# Designing a minibinder for a thioesterase domain-containing protein

The target is a thioesterase domain-containing protein from Gammaproteobacteria, possibly a single domain of it.

Target sequence: MDSGVVVPCNGDLGLELLEAENGIARFIWLPRERALNGNGVVQGGYIAAACDAAMSYALASRLENAEGFTSVSLSVTYHRPLHLETAEARAEVVRVGRRTAYLEASLKVEGRLLASAVSTLLIF

Starting binder: SEDEKFLEWAGRLIEVYYSLVEQLERAIESGASPEEVERLRRRIRFYARYLDMLKDRIIRALERLAQ

Predicted starting complex, target first:
């Protein structure tokens, strides 16, 4: 549970942070071969994890260090398959209320949208 | 080490970049269409931007490991 601490497992997933500031986070993602199914396509769960990581960092960049948060929901739409290729995961805080936040994320390859995600998080 | 993991990751990115440069060279030598050449150029520009954004991090990681 993300009980107020953003804990990056990003290296295990092949994610590396480019920036996280002012409610925006961007990552470069080089998926690991183990994320591929038998057709060379990155499984949707890994895509969801990449989007969730970007959203967590985006929210963390907007909150005080002592504040925690945890996901309530994560919805991902898969527009195109992702192969073993470099992608950019970007997330943005859309709204921050007293105890909730709403975030959006996208996964793109060379400017083409492969997946989009939305999430609601609770702030502690 | 976190620096070694990061540099391994960055090495993978650099390898893709050089592979694209080699592909562009071969495409030009073989007389590939202007559209194919431009597609390769666009891909190379994306990777060059990623590497430019990471260059200081890469240099610092190398310097730390050399200590």
């Amino acid at each position: 549970m993300d009980s107020g601490v953003v804990v990056p497992c990003n290296g295990d997933l092949g994610l590396e942070l480019l920036e996280a500031e002012n409610g925006i986070a961007r990552f470069i993602w080089l998926p690991r071969e183990r994320a591929l199914n038998g057709n060379g396509v990155v499984q949707g769960g890994y895509i969801a994890a990449a989007c969730d990581a970007a959203m967590s960092y985006a929210l963390a960049s907007r909150l005080e260090n002592a504040e925690g948060f945890t996901s309530v929901s994560l919805s991902v739409t898969y527009h195109r398959p992702l192969h073993l290729e470099t992608a950019e995961a970007r997330a943005e805080v859309v709204r921050v209320g007293r105890r909730t936040a709403y975030l959006e994320a996208s996964l793109k390859v060379e400017g083409r949208l492969l997946a989009s995600a939305v999430s609601t998080l609770l702030i502690f | 080490s976190e620096d070694e993991k990061f540099l391994e990751w960055a090495g993978r990115l650099i390898e893709v970049y050089y592979s694209l440069v080699e592909q562009l060279e071969r495409a030009i030598e073989s007389g590939a269409s202007p559209e194919e050449v431009e597609r390769l150029r666009r891909r190379i520009r994306f990777y060059a931007r990623y590497l430019d954004m990471l260059k200081d991090r890469i240099i610092r990681a190398l310097e730390r490991l050399a200590q």

All structures and binding effects described here are predicted by computer, and none is measured in a laboratory.

## Around the target's Glu16 and Leu30

Q: In the starting design, our first incumbent, Phe6 on helix 1 lies against target Glu16, and Phe46 on helix 2 against target Glu110. What do F6N and F46V do?

A: They are predicted to weaken binding greatly, and the model cannot place the binder reliably. Losing two large rings may leave too little contact surface, though their effects cannot be separated.

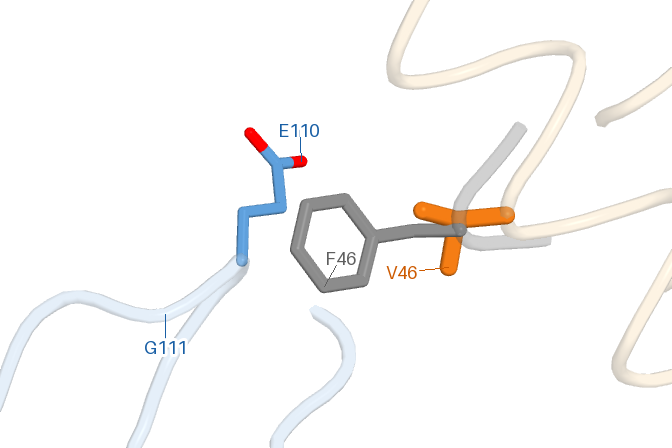
F46V overlaid on the incumbent's pose near target Glu110 and Gly111, with the old side chain gray, the new one orange and target residues blue. Only one of the repeated predictions is pictured each time, with dashes for its possible hydrogen bonds; a bond that most other predictions lack is treated as absent in the text.

Q: Binder Arg12 hydrogen-bonds to the backbone of target Leu30 and Pro31, near the like-charged target Arg32. It and binder Leu13 both touch Leu30, while binder Met53 rests on target Leu18. What follows from R12Q, L13E and M53R?

A: By the model, this design is far less likely to bind, and its position is uncertain. Putting charges against two target leucines is plausibly costly, as is shortening a hydrogen-bond donor.

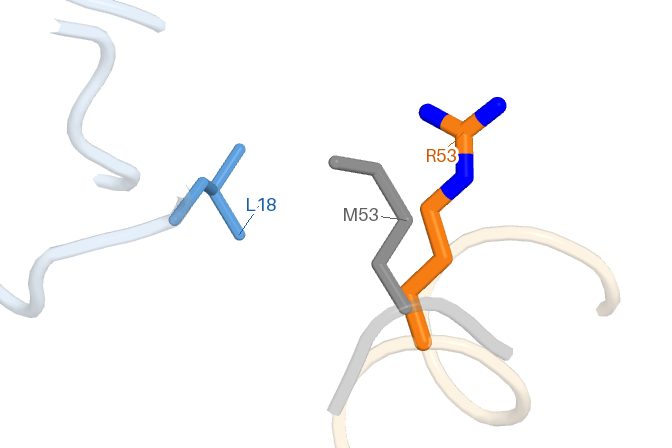
M53R overlaid on the incumbent's pose beside target Leu18.

Q: F6W enlarges the ring against target Glu16, and L13M replaces the leucine against target Leu30. How does the pair fare?

A: Predicted binding falls sharply, with no dependable placement. Both side chains remain hydrophobic, so shape may matter: tryptophan is bulkier and methionine more flexible.

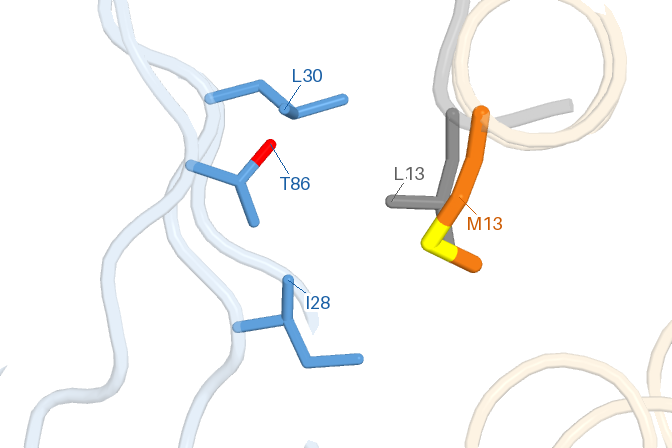
L13M overlaid on the incumbent's pose near target Ile28, Leu30 and Thr86.

Q: R12Q and L13F alter both the backbone-bonding arginine and the leucine at target Leu30. What is the result?

A: The design is less likely to bind, by the model, though the drop is smaller than with R12Q, L13E and M53R. Its placement is again doubtful. Glutamine may fall short of the target backbone, or phenylalanine may crowd Leu30.

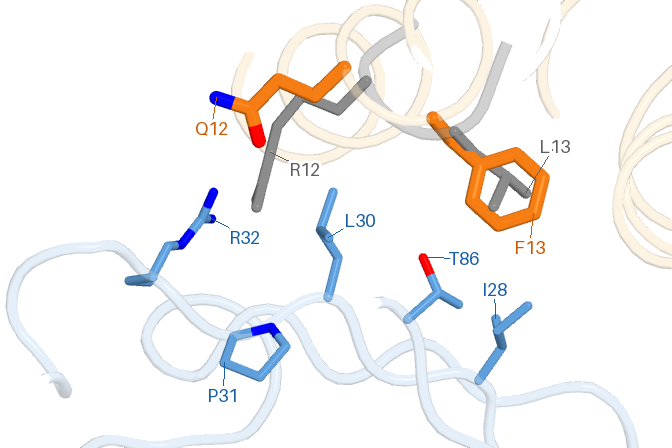
R12Q and L13F near target Ile28, Leu30, Pro31 and Arg32.

## Helix 2 and the target's Leu30–Arg32 stretch

Q: Binder Arg43 forms a salt bridge with target Glu110. What if R43Y joins R12I, at the target's Leu30–Pro31 backbone, and M53V, at target Leu18?

A: A large loss of binding is predicted, and no clear arrangement emerges. Isoleucine's side chain cannot donate hydrogen bonds, valine has less reach than methionine, and tyrosine cannot form a salt bridge. Any of these could contribute.

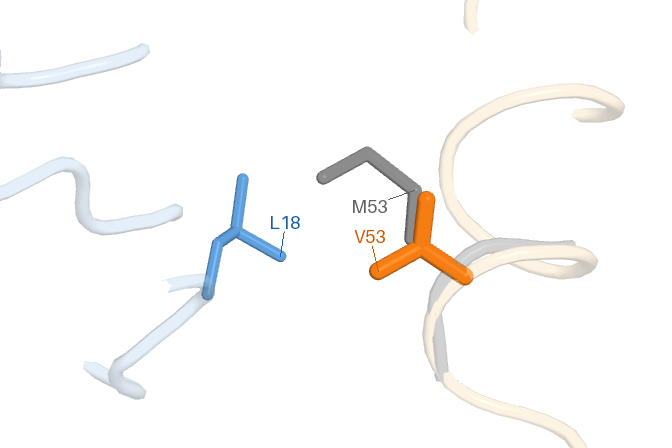
M53V overlaid on the incumbent's pose beside target Leu18.

Q: R12K and M53K put lysines in place of the arginine bonded to the target backbone and the methionine on target Leu18. How does binding respond?

A: It is predicted to weaken greatly, leaving the binder's location unresolved. Lysine keeps arginine's charge but lacks its broad, flat hydrogen-bonding group. A charge next to Leu18 may also be unwelcome.

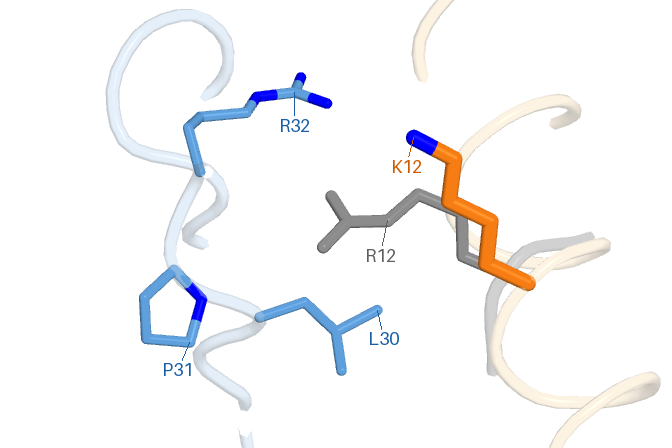
R12K overlaid on the incumbent's pose near target Leu30, Pro31 and Arg32.

Q: Binder Arg57 makes a salt bridge with target Glu16 and a hydrogen bond to the backbone of target Leu17. What comes of R57G together with R12Y, at the target's Leu30 and Pro31?

A: The model finds binding much less likely and offers no trustworthy pose. The changes remove both arginines that bond to the target backbone, and glycine may also loosen helix 2.

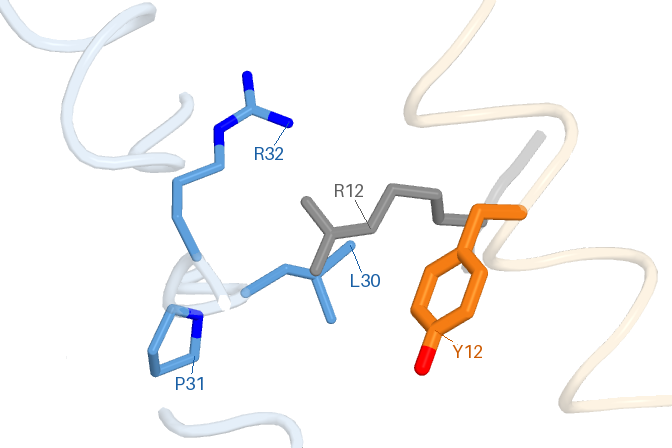
R12Y overlaid on the incumbent's pose near target Leu30, Pro31 and Arg32.

Q: Binder Tyr50 covers target Ile28 and Thr86, a helical turn from Phe46 at target Glu110. What do F46G and Y50K do?

A: The pair is predicted to weaken binding severely, and the docking is uncertain. Lysine is probably a poor substitute for a ring over Ile28, while glycine tends to destabilize helices.

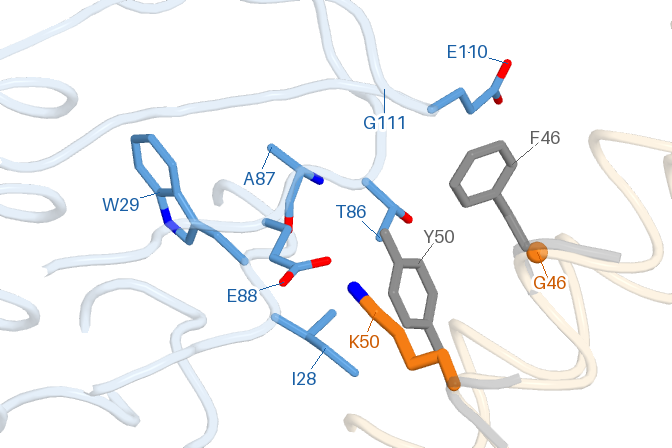
Y50K and F46G overlaid on the incumbent's pose near target Ile28, Thr86, Glu88 and Glu110.

Q: F6N replaces the ring on target Glu16, and R12L replaces the arginine at target Leu30 and Pro31. How does this design compare?

A: It is far less likely to bind, by the model, which settles on no reliable position. Leucine could still touch Leu30 but cannot supply arginine's hydrogen bonds. F6N may contribute too.

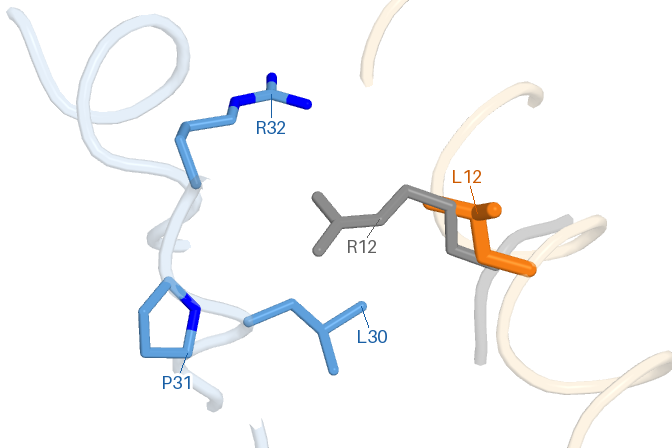
R12L overlaid on the incumbent's pose near target Leu30, Pro31 and Arg32.

## The binder's aromatic positions

Q: Binder Trp9 sits against target Gly14, Glu16, Ile28 and Leu30, and hydrogen-bonds to the Gly14 backbone. Binder Tyr47 touches and hydrogen-bonds to target Thr86. What happens with W9F and Y47H?

A: They are predicted to strengthen binding greatly, and this design becomes the incumbent. Phe9 keeps the same neighbors without the hydrogen bond, His47 preserves both interactions with Thr86, and binder Arg42 gains a hydrogen bond to the backbone of target Glu110. The smaller rings may let the helices seat better, but neither change can take the credit alone.

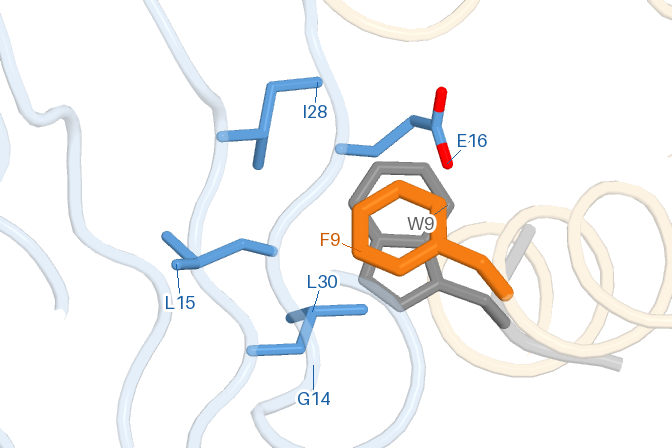
W9F among target Gly14, Glu16, Ile28 and Leu30.

Q: Binder Lys5 has no lasting contact with the target, while Phe46 leans on target Glu110. What is the effect of K5S and F46L?

A: Binding becomes more likely, by the model, and both changes are carried forward. Ser5 grazes target Gly11, Leu46 makes no consistent contact, and binder Arg42 loses its new hydrogen bond. These contacts do not explain the gain. They do suggest that position 46 needs no ring, so the earlier losses may owe more to the partner changes, or to valine and glycine suiting helices less than leucine does.

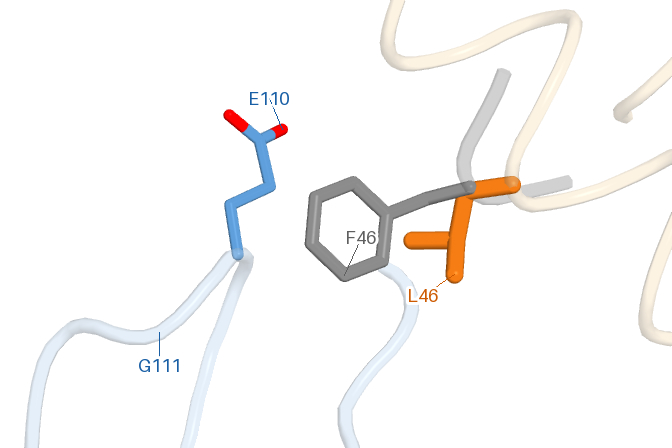
F46L near target Glu110 and Gly111.

Q: In the incumbent, Phe6 rests on target Glu16, and Leu54 only brushes target Leu17, Leu18 and Ile28. What do F6M and L54M bring?

A: The prediction is weaker binding, so the incumbent stays. Both methionines lie against Glu16. Position 54 thus trades hydrophobic neighbors for a charged one, and position 6 loses a rigid ring; either could account for the drop.

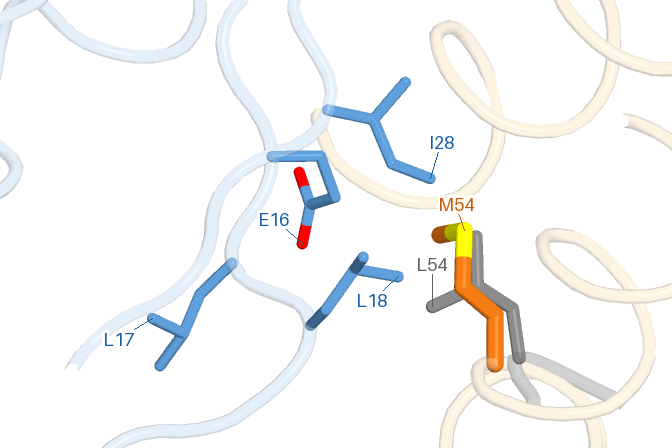
L54M near target Glu16, Leu17, Leu18 and Ile28.

Q: Binder Ser5 skims target Gly11, and Phe9 spans target Gly14, Glu16, Ile28 and Leu30. How do S5G and F9I fare?

A: Predicted binding is about the same, and neither change is kept. Gly5 loses touch with the target, and Ile9 retains only Gly14 and Glu16. Binder Arg12 stops leaning on target Arg32, while binder Leu46 and Met53 pick up target Glu110 and Glu19, respectively. Those gains may offset the losses.

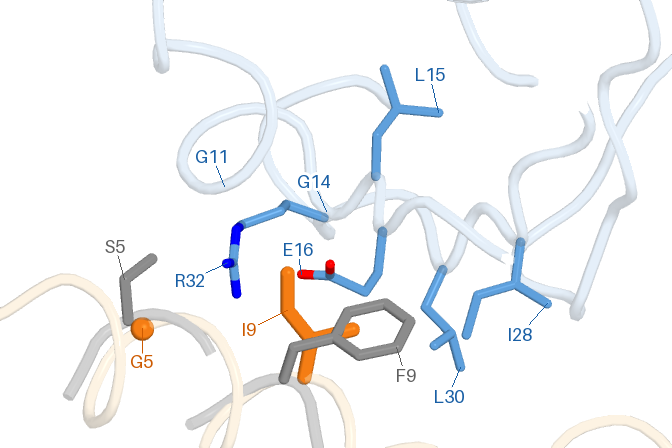
F9I and S5G near target Gly11, Gly14, Glu16, Ile28 and Leu30.

Q: F9W returns tryptophan to the patch between target Gly14 and Leu30. R12S replaces the arginine that bonds to the target's Leu30–Pro31 backbone and touches Leu30 and Arg32. What is the outcome?

A: This design is much less likely to bind, by the model. Trp9 keeps the patch and regains its Gly14 hydrogen bond, but Ser12 loses the backbone bonds and only grazes Leu30. A salt bridge from binder Glu8 to target Arg32 also disappears. The losses point toward R12S, although the larger ring may share the cost.

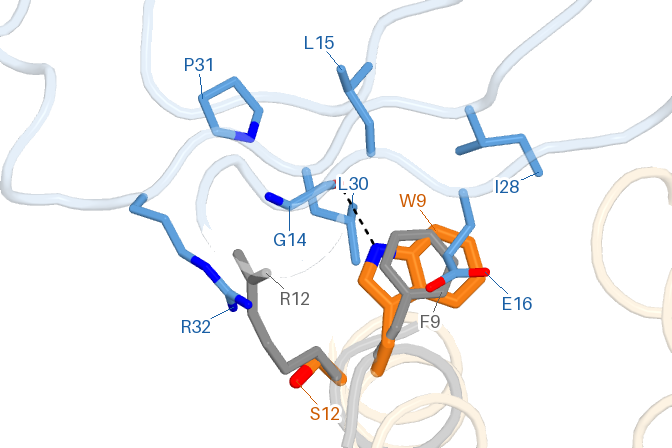
F9W and R12S near target Gly14, Glu16, Leu30, Pro31 and Arg32.

## Helix 2 and the target's glutamates

Q: Binder Arg39 makes slight contact with target Glu110, while Arg57 pairs with target Glu16 and bonds to the backbone of target Leu17. What do R39N and R57L do?

A: They are predicted to weaken binding, and the incumbent stands. Asn39 still brushes Glu110, Leu57 holds no lasting contact, and binder Arg12 again leaves target Arg32. Losing the salt bridge and hydrogen bond at position 57 is the likeliest cause, consistent with the design containing R57G.

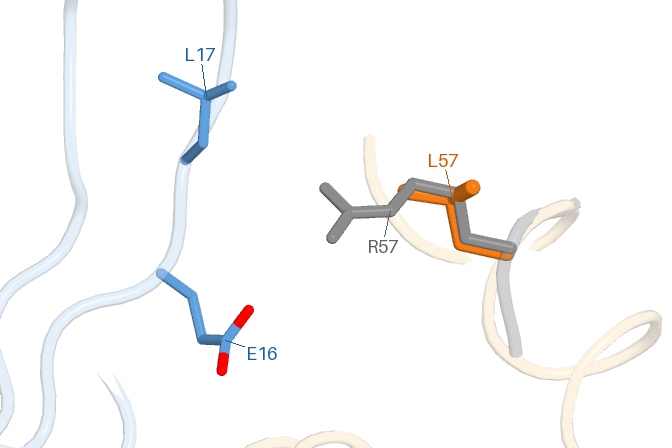
R57L near target Glu16 and Leu17.

Q: Binder Arg43 lies against target Glu110 and forms a salt bridge with it, while binder Tyr18 and Leu62 make no regular target contact. What results from Y18N, R43A and L62A?

A: The changes are predicted to strengthen binding, making this the new incumbent. Ala43 only skims Glu110, but binder Arg39 takes over the salt bridge. Binder Asn18 and Ala62 remain off the interface, and Arg12 stops leaning on target Arg32. A small residue at 43 may make room for Arg39, which the earlier tyrosine might not, though the other two changes could act indirectly.

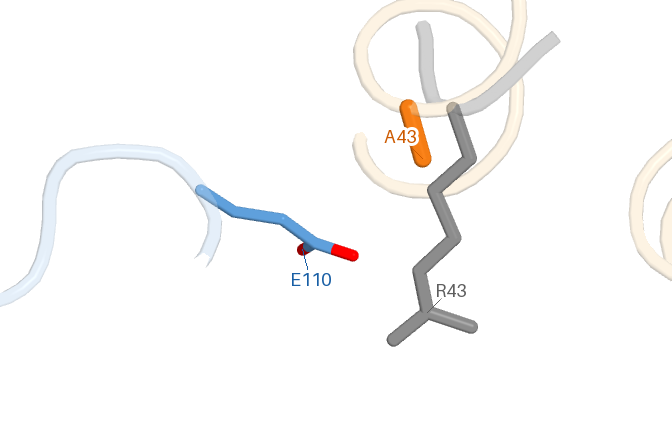
R43A beside target Glu110.

## What this target wants from a binder

The best design overall carries K5S, W9F, Y18N, R43A, F46L, Y47H and L62A. By the model, it is far more likely to bind than the start, and its interface is confidently predicted.

Final binder: SEDESFLEFAGRLIEVYNSLVEQLERAIESGASPEEVERLRRAIRLHARYLDMLKDRIIRAAERLAQ

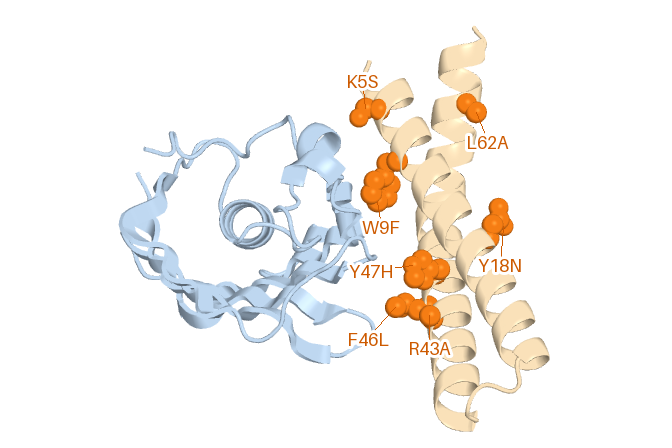
The whole final complex, with the target pale blue, the binder pale orange and side chains that differ from the start as orange spheres.

Every design combines changes, so preferences at single positions are inferences. On helix 1, the predictions favor Phe6 against target Glu16, Phe9 across target Gly14, Glu16, Ile28 and Leu30, and Leu13 on target Leu30. Isoleucine at 9 appears tolerable. They also favor Arg12 bonded to the target's Leu30–Pro31 backbone: despite the like charge of target Arg32, every design replacing it fares worse. Binder Glu8, never varied, pairs with that target arginine.

On helix 2, they favor His47 at target Thr86, and Tyr50 covering target Leu18, Ile28 and Thr86 while hydrogen-bonding to target Glu88. Hydrophobic Met53 and Leu54 suit target Leu18, and Arg57 suits target Glu16 and the Leu17 backbone. Target Glu110 can take its salt bridge from binder Arg39, with alanine at 43 and leucine at 46.

The predictions argue against charges at binder positions 13, 50 and 53, glycine at 46 or 57, and giving up Phe6, Arg12 or Arg57.